# A helical minibinder for a cyanobacterial MerR-family regulator

The target is a MerR-family transcriptional regulator from Cyanophyceae, and the sequence used here may be only one domain of it. MerR-family proteins bind DNA and control transcription, often in response to a chemical signal. The binder is a 92-residue, mostly helical minibinder.

Target sequence: MPKLLQIGELAKQAGLSIRTLRYYDEIGLLMPSHRTEAEYRLYSEADIARLQQILSLPQLGFALKEIRQCLENPDFSLGNVINLHLARLQEQMAV

Starting binder sequence: SKKEMKKKLKIIEKELKAIADLILRSVVVEAKAMDDPEELKKLIKEVRKLFNDAARKLIIIYLGDLDSPEAKEMLKLGDKILDAHIEYYIFN

Structure prediction before any mutation:
């Protein structure tokens, strides 16, 4: 049975403000997969998984634009993102 | 220098935590949905392999090899960091 979260529940679970989640929706970074008849945002398990990745990538130095590009890439893999980060670190050390 | 080594070790620790966090956040929804303990064990094994490969590369980038006492310390720290993240995200 799929569990859907309203924006307030997701914000609490993720440690984010509702305003941040609305912003992510507005810019197309994380759009809710469903809405209620009253137009409340409903986030699926896949949306929650995507949010988890969005929250973790800034720690590796990725900007929001880069995060969107990574997550929209059909060839996205966790290994590829990690290796990209490591390559960037190696380049910084060589300077 | 001792100051430069301490700085490198702090950076490695920060990066190990960031990589562990990315990996565990990326799999937590899938892991929580698993009813079969053998599938979960297989997923955790894949997570550990991915993290260990990344940790070794990271340590080589900053320390030059895996053989120094500092590199061995960071490998052990990485294991502890990953174990803590697995416990936190999957089992807690």
């Amino acid at each position: 049975m799929p569990k859907l979260l309203q924006i307030g529940e997701l914000a609490k679970q993720a440690g984010l403000s509702i305003r941040t989640l609305r912003y992510y929706d507005e810019i197309g970074l994380l759009m809710p997969s469903h809405r209620t008849e009253a137009e409340y945002r409903l986030y699926s398990e896949a949306d929650i998984a995507r949010l988890q990745q969005i929250l973790s990538l800034p720690q590796l130095g990725f900007a929001l634009k880069e995060i969107r590009q990574c997550l929209e890439n059909p060839d996205f893999s966790l290994g590829n993102v990690i290796n990209l980060h490591l390559a960037r670190l190696q380049e910084q050390m060589a300077v | 220098s001792k100051k430069e080594m301490k700085k490198k070790l702090k950076i490695i620790e920060k990066e190990l935590k960031a990589i562990a966090d990315l990996i565990l956040r990326s799999v937590v929804v899938e892991a929580k949905a698993m009813d079969d303990p053998e599938e979960l064990k297989k997923l955790i094994k894949e997570v550990r392999k991915l993290f260990n490969d990344a940790a070794r590369k990271l340590i080589i980038i900053y320390l030059g090899d895996l053989d120094s006492p500092e590199a061995k310390e960071m490998l052990k720290l990485g294991d502890k960091i990953l174990d803590a993240h697995i416990e936190y995200y999957i089992f807690n």

## The site and the starting contacts

The site is built from two helical stretches of the target, Glu45 to Leu60 and Leu78 to Met93. Leu57, Leu60, Leu78, Val81, Ile82 and Leu86 give it a greasy middle. Around them lie polar residues: Gln52, Gln53, Gln59, Asn83 and His85.

The binder's helix 1 does most of the work. Its Leu22 sits among target Ser56, Leu57, Leu60 and Leu78, while Glu15, Asp21, Arg25 and Ser26 hydrogen-bond to His85, Gln59, Gln52 and Gln53. Helix 2 adds Leu50, Lys57, Leu58, Ile61 and Tyr62, which lie along the target's second stretch. Structures and outcomes alike are computer predictions, not measurements, and whether any of these designs really binds is unknown.

## The Gln53 contact and the outer surface

Round 1 tested S26Y/L58A on the starting design. The pair is a far poorer predicted binder, so the start remained the current lead. Ser26 had hydrogen-bonded to target Gln53 and touched Leu78, and Leu58 had rested on Leu86. The variant's predicted pose was too uncertain to read new contacts from. A likely problem is size: tyrosine is much bulkier than serine, and alanine leaves less greasy surface for Leu86.

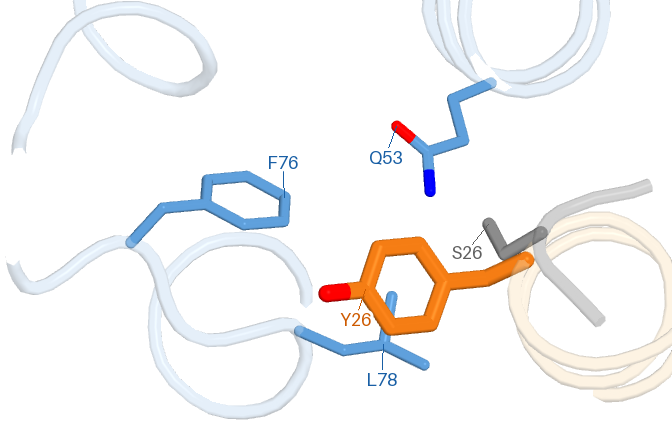
Close-up of S26Y, with the old side chain in gray, the new one in orange and target residues Gln53, Phe76 and Leu78 in blue. In every panel, a dashed line is a polar contact in that particular model; the discussion ignores those that don't recur across predictions.

Round 2 combined K6E/E38K/K41A, one mutation on helix 1 and two on helix 2. Together they are predicted to be neutral, and the lead did not change. None of the three side chains met the target before or after, which probably explains why changing their charges mattered so little. Ala18 lost its contact with Leu60, at no visible cost.

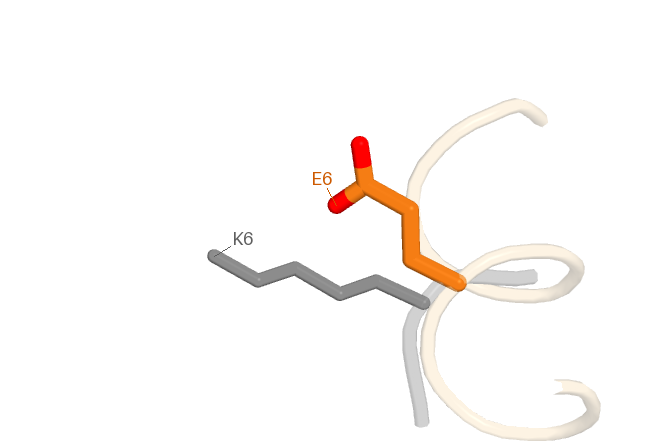
Close-up of K6E, with no target residue close enough to be drawn.

## The middle of helix 1

Round 3 brought L22F/E73A. This design is a far better predicted binder and became the current lead. Leu22 already touched Ser56, Leu57, Leu60 and Leu78; Phe22 kept all four and added Val81 and Ile82. Position 73, on helix 3, has no contact with the target in either form. The larger aromatic ring probably accounts for much of the gain by covering more of the greasy middle, though E73A was not tested alone.

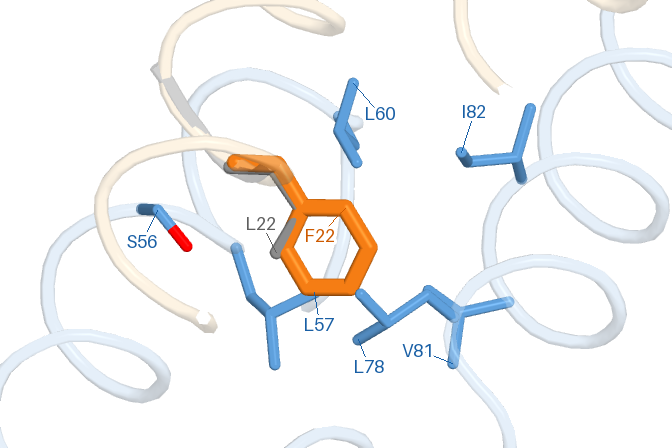
Close-up of L22F with target residues Ser56, Leu57, Leu60, Leu78, Val81 and Ile82.

Round 4 placed F22W/R25T/V27W on that lead. The combination is predicted to be strongly deleterious and was dropped. Trp22 held most of the greasy contacts and gained a hydrogen bond to the backbone of Leu78, but exchanged Ser56 for Gln53. Thr25 lost the hydrogen bond that Arg25 had made to Gln52, and Trp27 came to lie on Leu78. The added contacts evidently did not compensate; one plausible cost is the missing arginine bond, though the three changes cannot be separated.

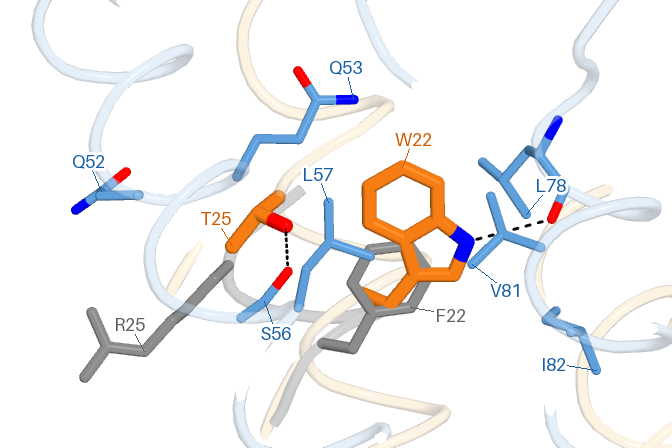
Close-up of F22W and R25T with target residues Gln52, Gln53, Ser56, Leu57, Leu78, Val81 and Ile82.

## The start of helix 1 and the far side

Round 5 changed E4K/K8I near the start of helix 1. The result is predicted to be neutral, leaving the lead in place. Neither position had a lasting contact with the target in either form, so a reversed charge at one and a greasy side chain at the other probably had little to act on.

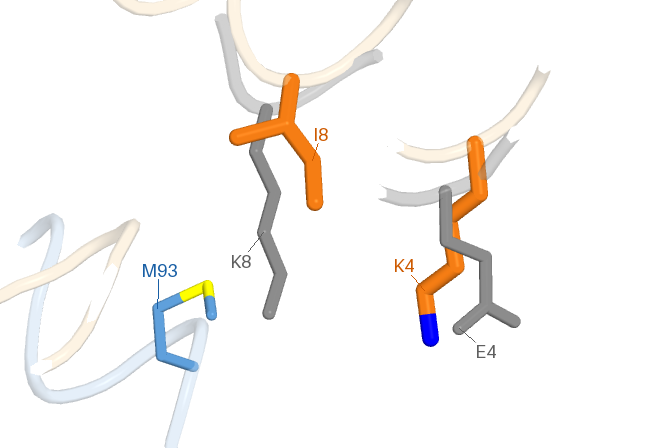
Close-up of K8I and E4K with target residue Met93.

Round 6 tried D36S/E38K/I90F, spread over the loop, helix 2 and helix 3. Again the set is predicted to be neutral, and the lead stood. All three side chains point to the same reading as before: away from the target, changes in charge or size appear to be tolerated.

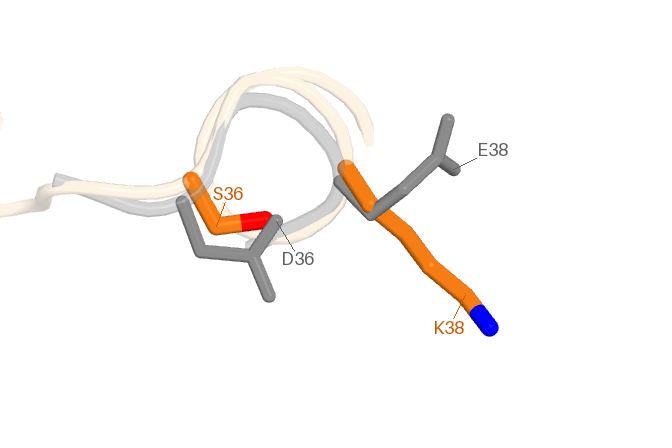
Close-up of D36S and E38K, with no target residue close enough to be drawn.

## Position 22 and its neighbors

Round 7 put leucine back at position 22 within K8Q/F22L/Y62Q. This is a far poorer predicted binder than the lead, which was kept. Leu22 gave up Val81 and Ile82, the two contacts Phe22 had added. On helix 2, Gln62 made only marginal contact with Met93, where Tyr62 had packed well. Loss of aromatic surface at both positions is a reasonable explanation, but their shares are unknown.

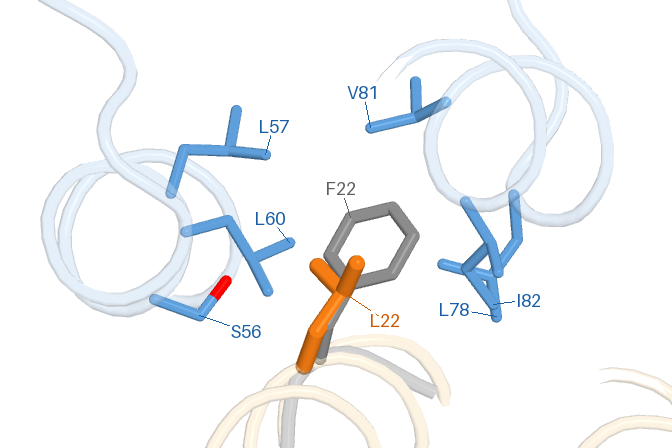
Close-up of F22L with target residues Ser56, Leu57, Leu60, Leu78, Val81 and Ile82.

Round 8 tested I23L/L40K/A73Y. It is predicted to be neutral, so the lead carried on unchanged. Leu23 kept Ile23's contact with Ile82 and added Leu78, while nearby Leu50 let go of Ile82. Positions 40 and 73 stayed clear of the target. Isoleucine and leucine are similar in size and greasiness, which fits the small effect.

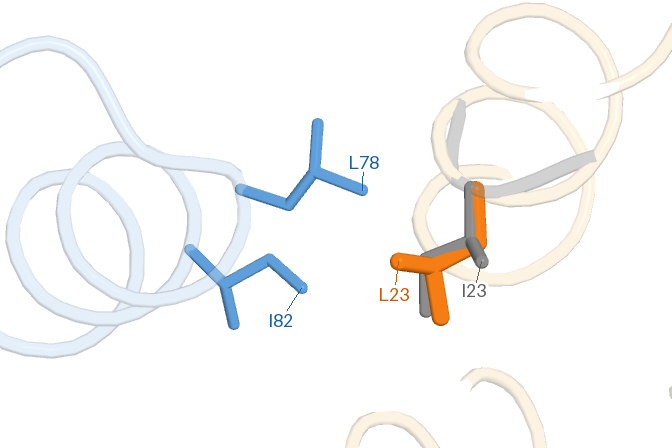
Close-up of I23L with target residues Leu78 and Ile82.

Round 9 introduced K8N/E15P/R25Y. The trio is predicted to be strongly deleterious and was not kept. Pro15 lost both the hydrogen bond to His85 and the packing against Leu89 that Glu15 had supplied. Tyr25 still lay on Gln52 and Ser56 but without Arg25's hydrogen bond, and Asp21 lost its bond to Gln59. Fewer polar links probably hurt, although no single mutation can be blamed.

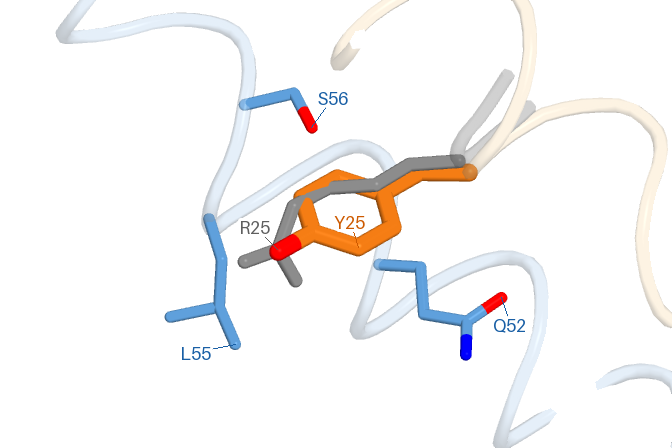
Close-up of R25Y with target residues Gln52, Leu55 and Ser56.

## The contacts with Gln59

Round 10 joined L16Q/D21N/L24V, all on helix 1. The design is a better predicted binder and replaced the lead. Asn21 kept the hydrogen bond to Gln59 that Asp21 had made, now without a negative charge. Gln16 and Val24, like the leucines before them, had no lasting contact with the target, while unchanged Val28 gained one with Gln52. These small differences do not clearly explain the improvement, nor show which mutation earned it.

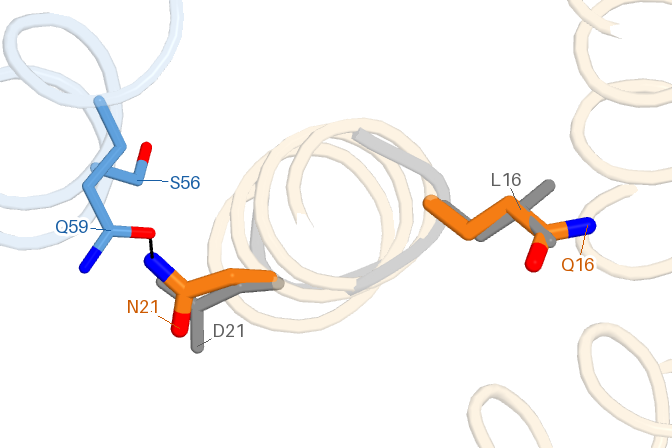
Close-up of D21N and L16Q with target residues Ser56 and Gln59.

Round 11 took up A18G/E39A/Y88K. It is predicted to be neutral, and the lead was retained. Ala18 had packed against Gln59; Gly18 came only marginally near Gln59 and Leu60. Positions 39 and 88 do not meet the target. Alanine is already so small that trimming it probably removed little.

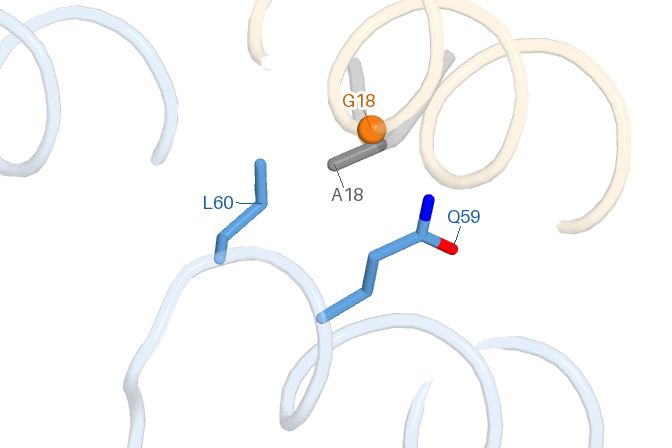
Close-up of A18G with target residues Gln59 and Leu60.

## The Glu45 end and helix 2

Round 12 tried E15V/V29K/K57R. This is a far poorer predicted binder, and the lead held. Val15 still reached Leu89 but lost the hydrogen bond to His85. Lys29 stayed on Glu45 and Ala49, exchanging Ile48 for Ala46, and Arg57 kept Lys57's contacts with Asn83 and Leu86. Lysine's charge might have been expected to suit Glu45, yet any such benefit did not rescue the set; the lost polar bond at position 15 is one likely cost.

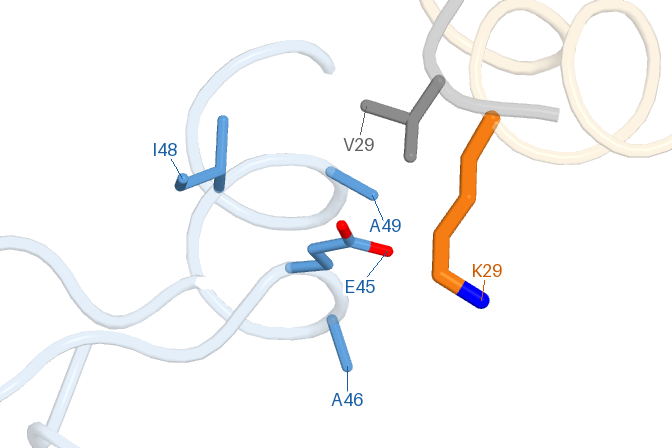
Close-up of V29K with target residues Glu45, Ala46, Ile48 and Ala49.

Round 13 combined S26M/L50I/A54G. The outcome is predicted to be strongly deleterious, with no change of lead. Ser26 had bonded to Gln53, Leu50 had covered Leu78 and Ile82, and Ala54 had sat at the margin of Ile82 and Leu86. The new pose was not reliable enough to show what replaced these contacts. Methionine cannot offer serine's hydroxyl group to Gln53, which may be part of the trouble.

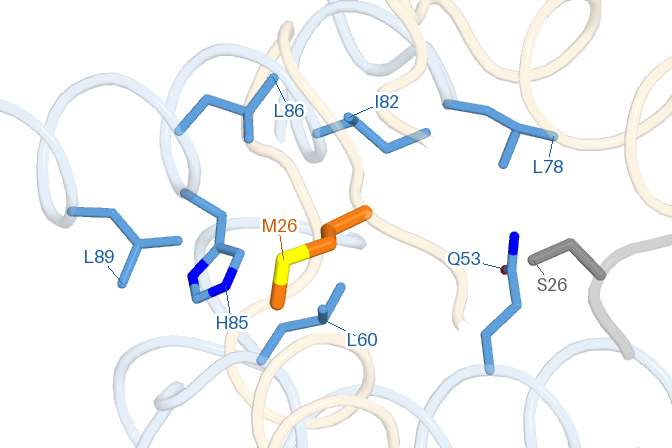
Close-up of S26M, laid onto the earlier design's pose, with target residues Gln53, Leu60, Leu78, Ile82, His85, Leu86 and Leu89.

Round 14 made R25K/V29I/L50T. It is a far poorer predicted binder and was set aside. Lys25 kept the hydrogen bond to Gln52 but lost Leu55, and Ile29 exchanged Ile48 for Ala46. Thr50 lost Leu78 and barely reached Ile82. Threonine is smaller and more polar than leucine, so weaker greasy contact on helix 2 is a likely contributor.

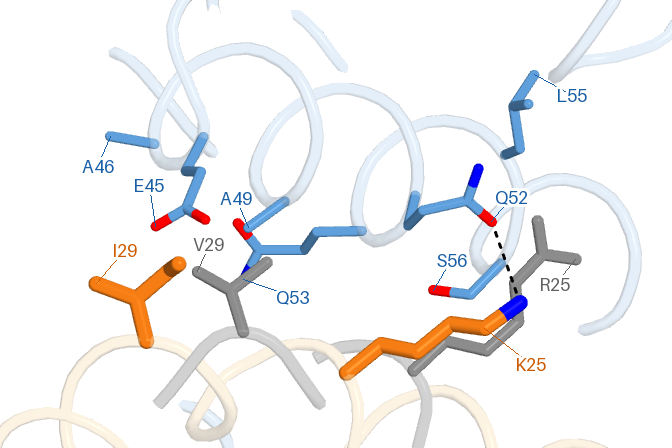
Close-up of R25K and V29I with target residues Glu45, Ala46, Ala49, Gln52, Gln53, Leu55 and Ser56.

## Around Ile82

Round 15 paired I19L/A54K. The pair is predicted to be strongly deleterious, and the lead stayed put. Ile19 had packed against Ile82, with Ala54 close by on helix 2. No trustworthy pose emerged for the variant. Lysine brings length and charge to a place where a small alanine sat near greasy Ile82 and Leu86, a plausible source of the loss, but I19L cannot be cleared.

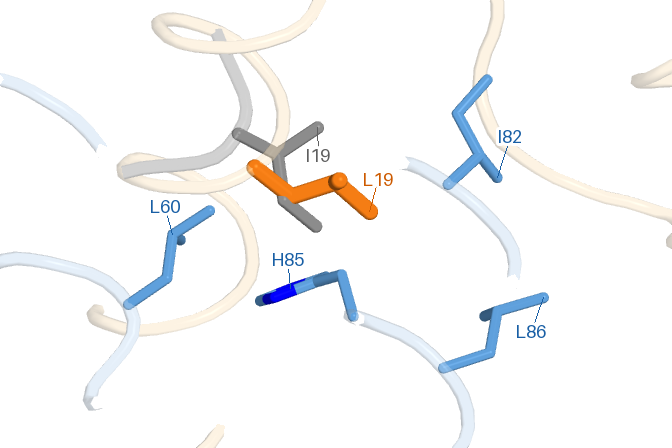
Close-up of I19L with target residues Leu60, Ile82, His85 and Leu86.

Round 16 tested F22Y/I23E/R25Y. This too is a far poorer predicted binder, and the lead was unchanged. Tyr22 kept most of Phe22's contacts but exchanged Ser56 for Gln53. Glu23 lay against Leu78 and Ile82, and Tyr25 lost the hydrogen bond to Gln52 along with Leu55. A charged glutamate against two greasy residues is a likely penalty, though all three mutations touch the interface.

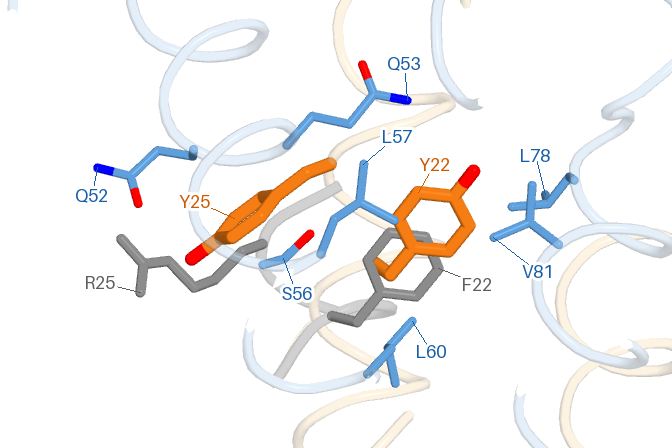
Close-up of F22Y and R25Y with target residues Gln52, Gln53, Ser56, Leu57, Leu60, Leu78 and Val81.

## The final design

The best design overall is the lead from round 10. It differs from the start by L16Q/D21N/L22F/L24V/E73A and is a far better predicted binder than the start.

Final binder sequence: SKKEMKKKLKIIEKEQKAIANFIVRSVVVEAKAMDDPEELKKLIKEVRKLFNDAARKLIIIYLGDLDSPEAKAMLKLGDKILDAHIEYYIFN

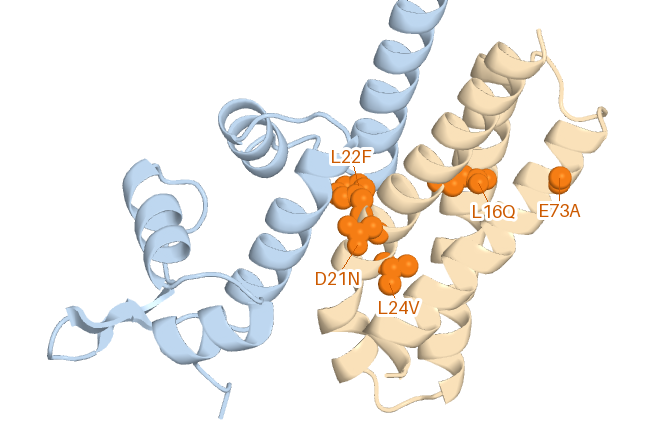
The whole final complex, with the target in pale blue, the binder in pale orange and the side chains that differ from the start as orange spheres.

## What this target wants from a binder

The predictions favor a greasy, aromatic center on helix 1. Phenylalanine at position 22 is the best supported choice, covering Leu57, Leu60, Leu78, Val81 and Ile82; leucine, tryptophan and tyrosine there all appeared in much poorer designs, always with other changes. Beside it, position 23 accepts isoleucine or leucine, and a charge there looks unwise.

Polar side chains should frame that center. Arginine at 25 for Gln52, serine at 26 for Gln53 and glutamate at 15 for His85 are worth keeping, since every set that replaced one of them lost heavily. Asparagine at 21 keeps the bond to Gln59 and belongs to the best design, though its own contribution is unproven.

Valine at 29, facing Glu45, Ile48 and Ala49, and leucine at 50, facing Leu78 and Ile82, are also safest left alone, as are isoleucine at 19 and a small alanine at 54. Tyrosine at 62 and leucine at 58 supply greasy contact for Met93 and Leu86, and trimming either came with a large predicted loss. None of these positions was tested in isolation.

Surfaces away from the target, such as positions 4, 6, 36, 38 and 41, tolerate changes and leave room to adjust other properties. At the interface, the predictions advise against giving up polar bonds for bulk, or putting charge against the greasy middle.